User: My target is an HTH LytTR-type domain-containing protein from Bacillales: MRLIASQSYLTVTRVIKWNKQHYITNEHELYLYEEKIVTKMEQFLIEDVYDITYRPFSTEFGFLYLHTNRGVFPFRTKNKPYQFIEEYKGLRKNNE

My starting antibody Fv is: VH: QVQLVQSGAEVKKPGASVKVSCKASGYTFTGYNIHWVRQAPGQGLEWMGRIHPRSGRTKYAPRLQDRVTMTRDTSTSTVYMELSSLRSEDTAVYYCARSSYFSGMDYWGQGTTVTVSS VL: DVVMTQSPLSLPVTLGQPASISCKSSQSLVEPGLDGQLHWFQQRPGQSPRRLIYKVSNRASGVPDRFSGSGSGTDFTLKISRVEAEDVGVYYCMQDLFYPYTFGQGTRLEIK

The two are predicted to dock like this:
Amino acid sequence: MRLIASQSYLTVTRVIKWNKQHYITNEHELYLYEEKIVTKMEQFLIEDVYDITYRPFSTEFGFLYLHTNRGVFPFRTKNKPYQFIEEYKGLRKNNE
Amino acid sequence: QVQLVQSGAEVKKPGASVKVSCKASGYTFTGYNIHWVRQAPGQGLEWMGRIHPRSGRTKYAPRLQDRVTMTRDTSTSTVYMELSSLRSEDTAVYYCARSSYFSGMDYWGQGTTVTVSS
Amino acid sequence: DVVMTQSPLSLPVTLGQPASISCKSSQSLVEPGLDGQLHWFQQRPGQSPRRLIYKVSNRASGVPDRFSGSGSGTDFTLKISRVEAEDVGVYYCMQDLFYPYTFGQGTRLEIK
Repeated sequence: MRLIASQSYLTVTRVIKWNKQHYITNEHELYLYEEKIVTKMEQFLIEDVYDITYRPFSTEFGFLYLHTNRGVFPFRTKNKPYQFIEEYKGLRKNNE
Repeated sequence: QVQLVQSGAEVKKPGASVKVSCKASGYTFTGYNIHWVRQAPGQGLEWMGRIHPRSGRTKYAPRLQDRVTMTRDTSTSTVYMELSSLRSEDTAVYYCARSSYFSGMDYWGQGTTVTVSS
Repeated sequence: DVVMTQSPLSLPVTLGQPASISCKSSQSLVEPGLDGQLHWFQQRPGQSPRRLIYKVSNRASGVPDRFSGSGSGTDFTLKISRVEAEDVGVYYCMQDLFYPYTFGQGTRLEIK
């Protein structure tokens, strides 16, 4: 299966230790394959991802959204995911 | 309850075609790929291909791609597998199976015996 | 095509004893984000296959905890901690990472 593109995203986990709140940030990848998108927790068939959109907060940070048959899945990014989205759109167009 | 019910046994002559149906129930039909797997007598399992029911897109095993066609009818929640130019080595039990997001085939039909003899 | 090689092909076991089935792929089943596309199926005599283990080590619903799976890369193992009479049948590994999807040859488990 051919890897087409990848996009980093972050998760933030709140952990309580010694009665104090701590925040842990972990970095993960979205992988775009010819037939699927792979995340840390989920796999999505390309045919079941209707759109990918991006909403920036700041110069660098924003949210990438997968719009799927199972709902909308948000991914917090620390860079602009335009290459990932363009590769996805190219893949969808070729698979029409 | 997820259920895949296949059409009945077929006896065919070499050179003919066979079309096997697989009717799905108990889940959202368009949300899961359907695969076809066959098993010759006393032999192992051979993956033939899969269909995505919402789009109708298919992927076939290269060995069979010139002879196999998979289609679906979303109004009846039914997938079809047609194999043409039948040969005696196509004698097998043919199974449909649902896949769950690349977690293997979680539900299987009861199988359809296809016998190809002169 | 990825060749899946099972051993042994025939496995006679005494009731209550452990059984172990090996499955080896002709190439590594690891890609970015995808390191578990190996599954195990059981086919009892006269029945359709049923899923036992998915993604290397996860038991399917209704599968007893005496079944376990492990492995990575090219080498995978299905274990039955204590074989019962209902476990008679043929066991197949399958990979669904690379097209075409391929099964191992099957391992026939029988009670001595």

How does it sit?

Reply: All structures and outcomes here are computed, and none is experimentally confirmed. Numbering is sequential along each chain; H: and L: mark the binder's heavy and light chains, and unprefixed residues are the target's.

In CDR-H2, H:R50, H:R54 and H:K59 form salt bridges with the acidic patch of E35, E47 and D48. L:Y99 also hydrogen-bonds to E35. In CDR-L1, L:P32 lies against L3 and Y31, its backbone hydrogen-bonding to Y33, while CDR-H3 reaches K36, L45 and R70.

User: What does Q to S at position L:37 do? The glutamine grazes K36 and Q43.

Reply: Predicted binding is much weaker, with no reliable pose. Such faint contacts don't explain the loss.

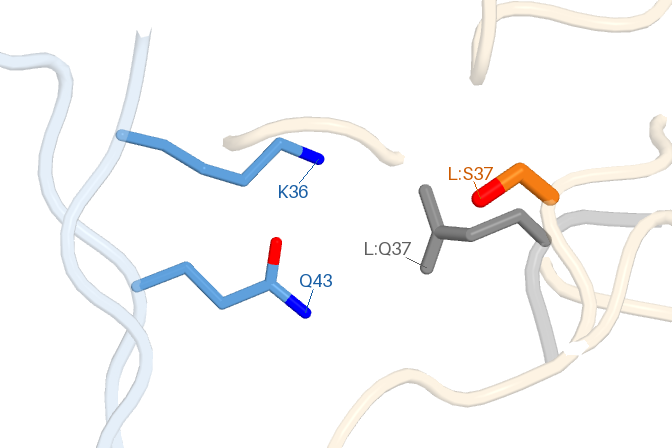
Q to S at position L:37, with the old side chain gray, the new orange, and target K36 and Q43 blue. Here and below, any dashes link polar atoms that lie close in one sampled model; the discussion ignores those that don't recur across predictions.

User: What about S to H at H:55, L to V at L:34, Q to Y at L:37 and F to M at L:98?

Reply: L:L34 rests on Y33, K36 and V38; the others only brush the target. The set is predicted to impair binding and leaves the docking uncertain. Shortening the leucine may cost packing.

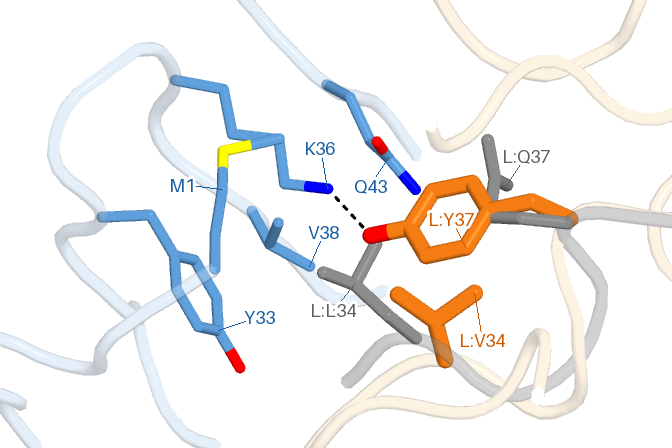
L to V at L:34 and Q to Y at L:37, near Y33, K36, V38 and Q43.

User: And F to N at H:102, which lies against K36 and L45?

Reply: Predicted binding is about unchanged, so the parent stays. Asparagine skims M41 and Q43, and new contacts from H:R57 and L:L34 may offset the lost ring.

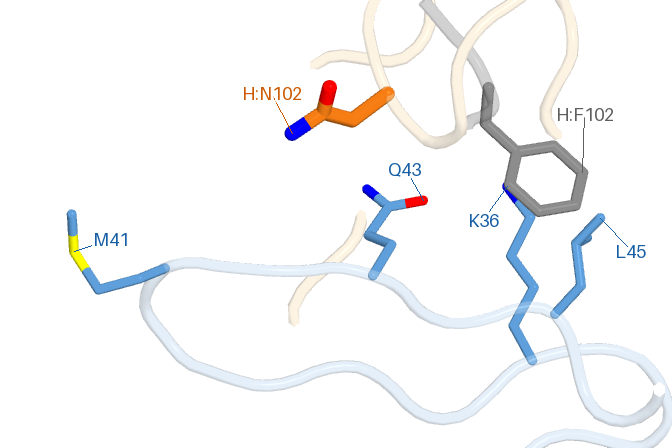
F to N at H:102, with K36, M41, Q43 and L45.

User: In CDR-L3, L:F98 just reaches M1. What if F becomes Y?

Reply: The swap is predicted to improve binding and enters the parent. Tyrosine and L:L34 both settle against M1, and H:S55 hydrogen-bonds to E47, suggesting a snugger overall fit.

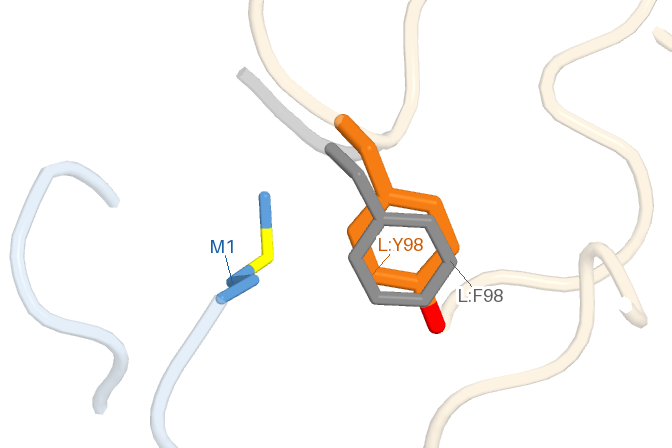
F to Y at L:98, beside M1.

User: How about R to Q at H:57, Y to L at H:101, F to R at H:102 and L to F at L:34?

Reply: H:R57 contacts E47, N95 and E96; H:Y101 covers Q43 through L45 and R70; the other two share Q43. Predicted binding is far weaker, without a dependable pose. Crowding at L:34 or the charge at H:102 could contribute.

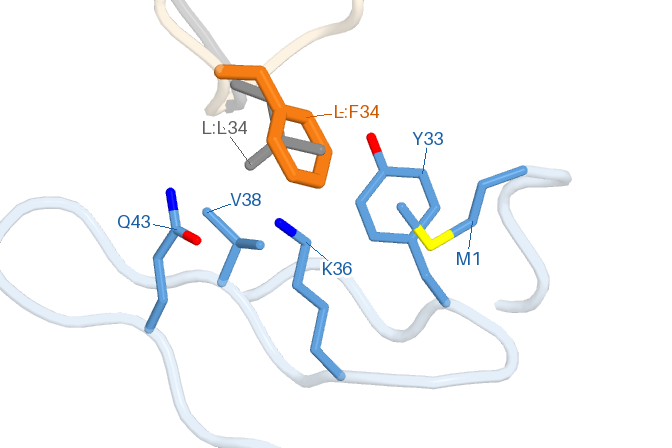
L to F at L:34, among M1, Y33, K36, V38 and Q43.

User: And R to S at H:57, Y to G at H:101 and P to F at L:32?

Reply: These replace residues touching E47, L45 and Y31, respectively, and are predicted to impair binding severely. No clear pose emerges. Glycine probably sacrifices packing, and phenylalanine may not fit proline's space.

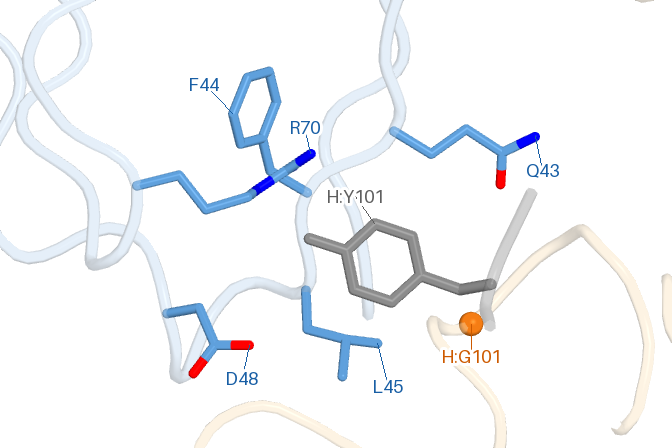
Y to G at H:101, overlaid on the parent's pose, near Q43, F44, L45 and R70.

User: What of K to N at H:59, Y to D at H:101, E to L at L:31 and P to M at L:32?

Reply: Besides that same tyrosine and proline, this replaces a lysine paired with E35 and a glutamate grazing M1 and Y33. Predicted binding is much weaker and the placement unresolved. Losing a salt bridge and putting aspartate near L45 may both hurt.

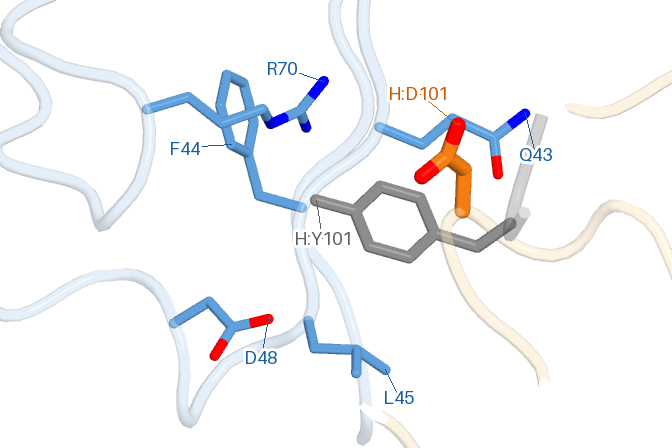
Y to D at H:101, near Q43, F44, L45 and R70.

User: Consider G to R at H:56, Y to G at H:101, P to V at L:32 and Y to R at L:99.

Reply: H:G56 has no lasting contact; the others touch L45, Y31 and E35, respectively. The variant's predicted binding is far weaker. It finds no trustworthy pose, perhaps because several anchors change at once.

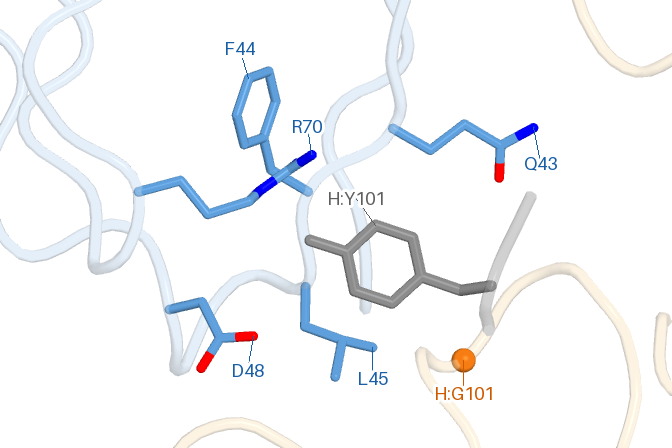
Y to G at H:101, with Q43, F44, L45 and R70.

User: What about N to L at H:33, H to Y at H:52, R to S at H:57 and Y to L at H:101?

Reply: H:N33 grazes L45, H:H52 meets E47 and D48, H:R57 reaches the target's tail, and H:Y101 hydrogen-bonds to Q43 and R70. Predicted binding is stronger, making this the parent. H:Y52 keeps a hydrogen bond to D48 and joins H:L101 against L45, while H:S57 hydrogen-bonds to E47. Enclosing nonpolar L45 may help, though no swap is isolated.

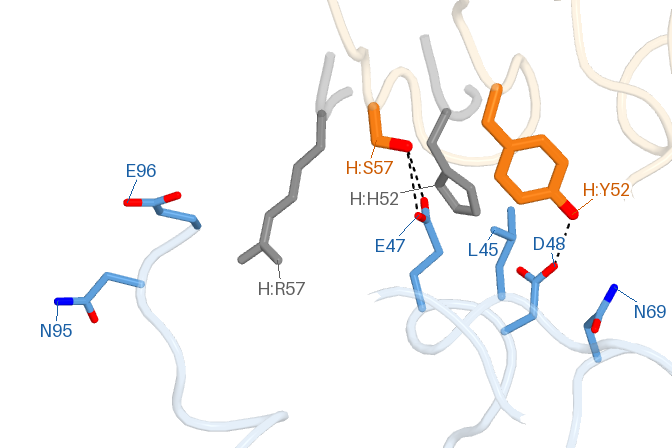
H to Y at H:52 and R to S at H:57, with L45, E47, D48 and N95.

User: And S to T at H:55, F to M at H:102 and E to Q at L:31?

Reply: The serine hydrogen-bonds to E47, the phenylalanine rests on Q43, and the glutamate brushes M1 and Y33. Together the swaps are predicted to improve binding, and all are kept. Threonine adds packing on E47, methionine stays on Q43, and glutamine leans on Y33. Shedding negative charge may also suit this acidic site.

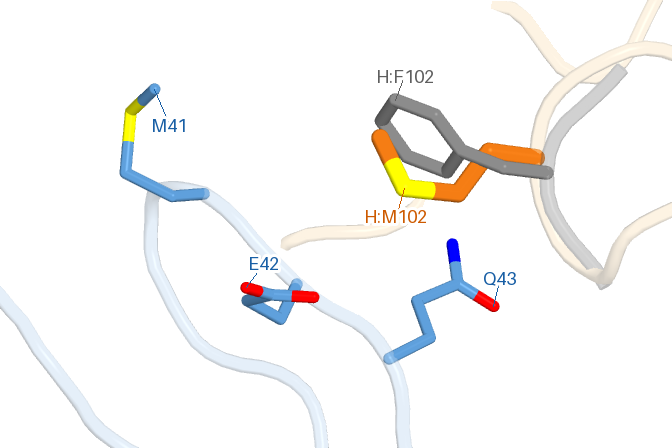
F to M at H:102, beside M41, E42 and Q43.

User: What does P to W at L:32, against L3 and Y31, do alone?

Reply: It is predicted to impair binding sharply. The Y31 contact and Y33 hydrogen bond survive, but the L3 contact goes. Proline's compact, rigid ring probably shapes this loop.

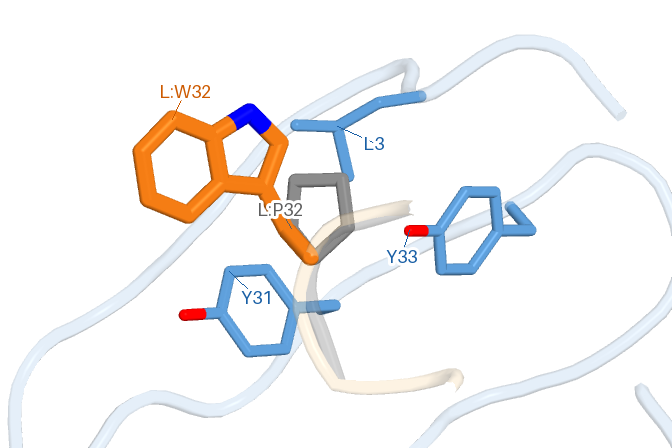
P to W at L:32, with L3, Y31 and Y33.

User: How about T to S at H:55, L to S at H:101, G to A at L:33 and Y to R at L:99?

Reply: In order, these touch E47, Q43 through L45, Y31 and V38 faintly, and E35. Predicted binding is much weaker. L:R99 pairs with E35, but H:R50 loses that bridge, and H:S101 leaves L45. The new charge pair apparently cannot repay the losses.

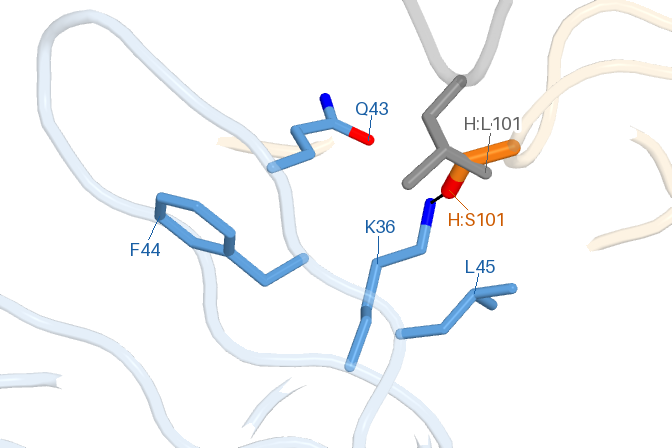
L to S at H:101, near K36, Q43, F44 and L45.

User: And Y back to F at L:98, which now only skims M1?

Reply: Predicted binding holds about level, and the parent keeps tyrosine. Phenylalanine nestles against M1, so the hydroxyl seems dispensable in this background.

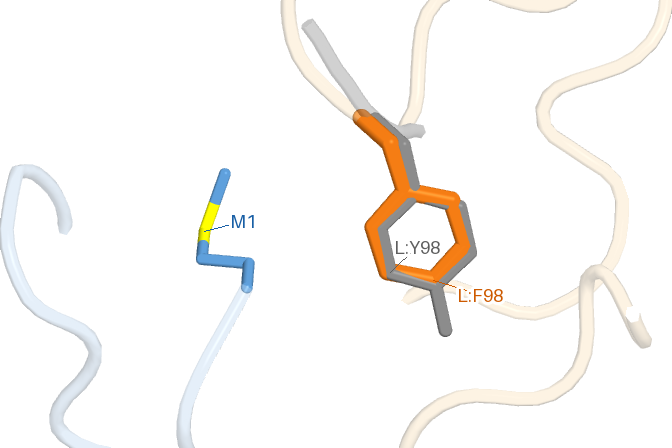
Y to F at L:98, beside M1.

User: What of G to S at H:31, S to A at H:99, M to I at H:105 and V to K at L:30? None consistently touches the target.

Reply: Predicted binding is stronger, and this variant becomes the parent. The new residues make no lasting contacts either, so contacts don't explain the gain.

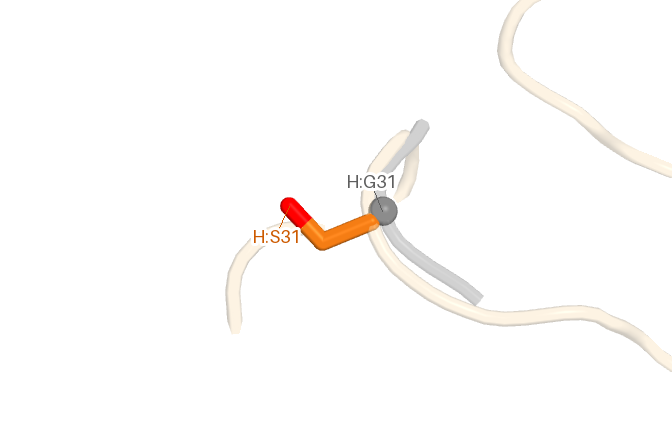
G to S at H:31, with no target residue close enough to draw.

User: Consider L to V at H:101, Q to I at L:31, G to S at L:33 and L to I at L:97.

Reply: H:L101 covers Q43 through L45, L:Q31 meets Y33, and the others make glancing contact. The set is predicted to impair binding greatly. Backbone hydrogen bonds to K36 and M1 appear, but packing against F44, E42 and L3 is lost, suggesting displaced loops.

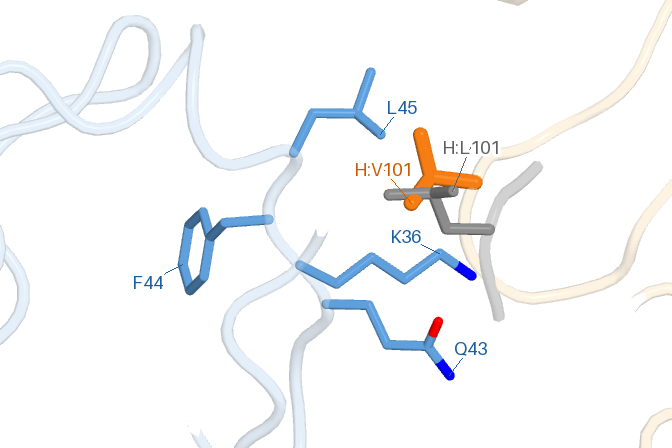
L to V at H:101, with K36, Q43, F44 and L45.

User: And R to K at H:50, Y to V at H:52, R to Q at H:54 and Y to F at L:98?

Reply: The arginines pair with E35 and D48, H:Y52 hydrogen-bonds to D48, and L:Y98 touches M1. Predicted binding is far weaker. H:V52 still touches L45 and H:Q54 hydrogen-bonds to N69, but those bonds to the acids vanish, the likely cause.

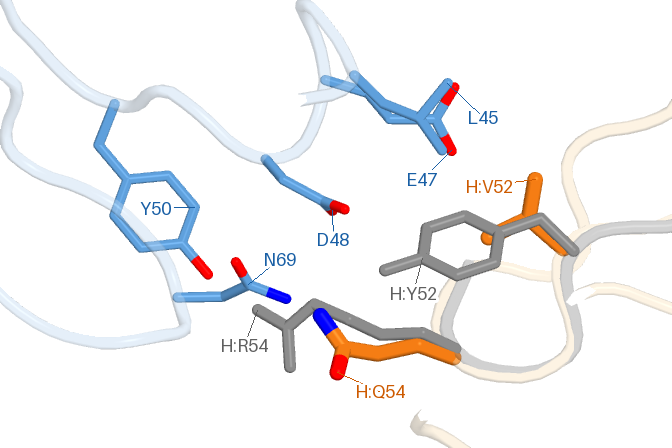
R to Q at H:54 and Y to V at H:52, near L45, D48, Y50 and N69.

User: What about L to S at H:101, G to A at L:33 and Y to R at L:99, leaving H:T55 alone?

Reply: The leucine covers Q43 through L45, the glycine grazes Y31 and V38, and the tyrosine holds E35. Predicted binding is again much weaker, so threonine cannot rescue this set. L:R99 bridges to E35 while H:K59 lets go, hinting at competition, and serine loses leucine's packing.

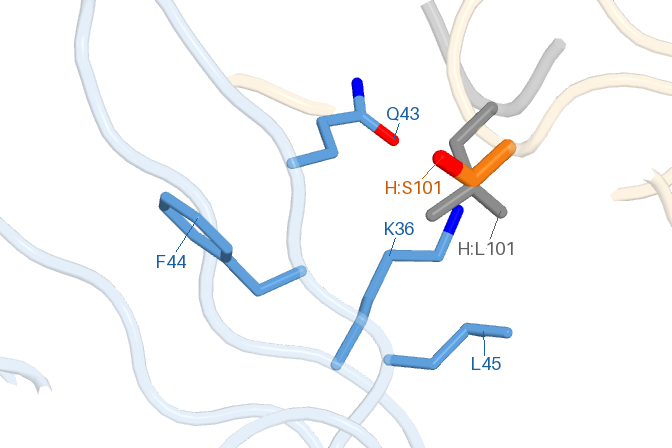
L to S at H:101, beside K36, Q43, F44 and L45.

User: Which design comes out best, and what does this target want?

Reply: The current parent, whose predicted binding is far stronger than the start's: VH: QVQLVQSGAEVKKPGASVKVSCKASGYTFTSYLIHWVRQAPGQGLEWMGRIYPRTGSTKYAPRLQDRVTMTRDTSTSTVYMELSSLRSEDTAVYYCARASLMSGIDYWGQGTTVTVSS VL: DVVMTQSPLSLPVTLGQPASISCKSSQSLKQPGLDGQLHWFQQRPGQSPRRLIYKVSNRASGVPDRFSGSGSGTDFTLKISRVEAEDVGVYYCMQDLYYPYTFGQGTRLEIK

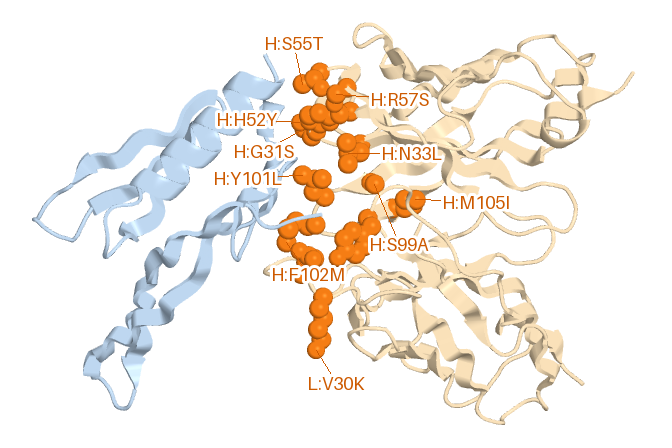
The final complex, target pale blue and binder pale orange, with changed side chains as orange spheres.

The predictions favor positive side chains at H:50, H:54 and H:59 facing E35 and D48, supported by hydrogen bonds from tyrosines at H:52 and L:99, with small hydroxyl residues at H:55 and H:57 for E47. For packing, they favor leucine at H:101 over Q43 through L45, proline at L:32, and glutamine at L:31 with leucine at L:34 against Y33. Either tyrosine or phenylalanine at L:98 can serve M1, and H:102 appears tolerant.

They disfavor tryptophan at L:32 and serine at L:37. On the less direct evidence of combined swaps, they also discourage small residues at H:101, arginine at L:99, and removing the CDR-H2 salt bridges.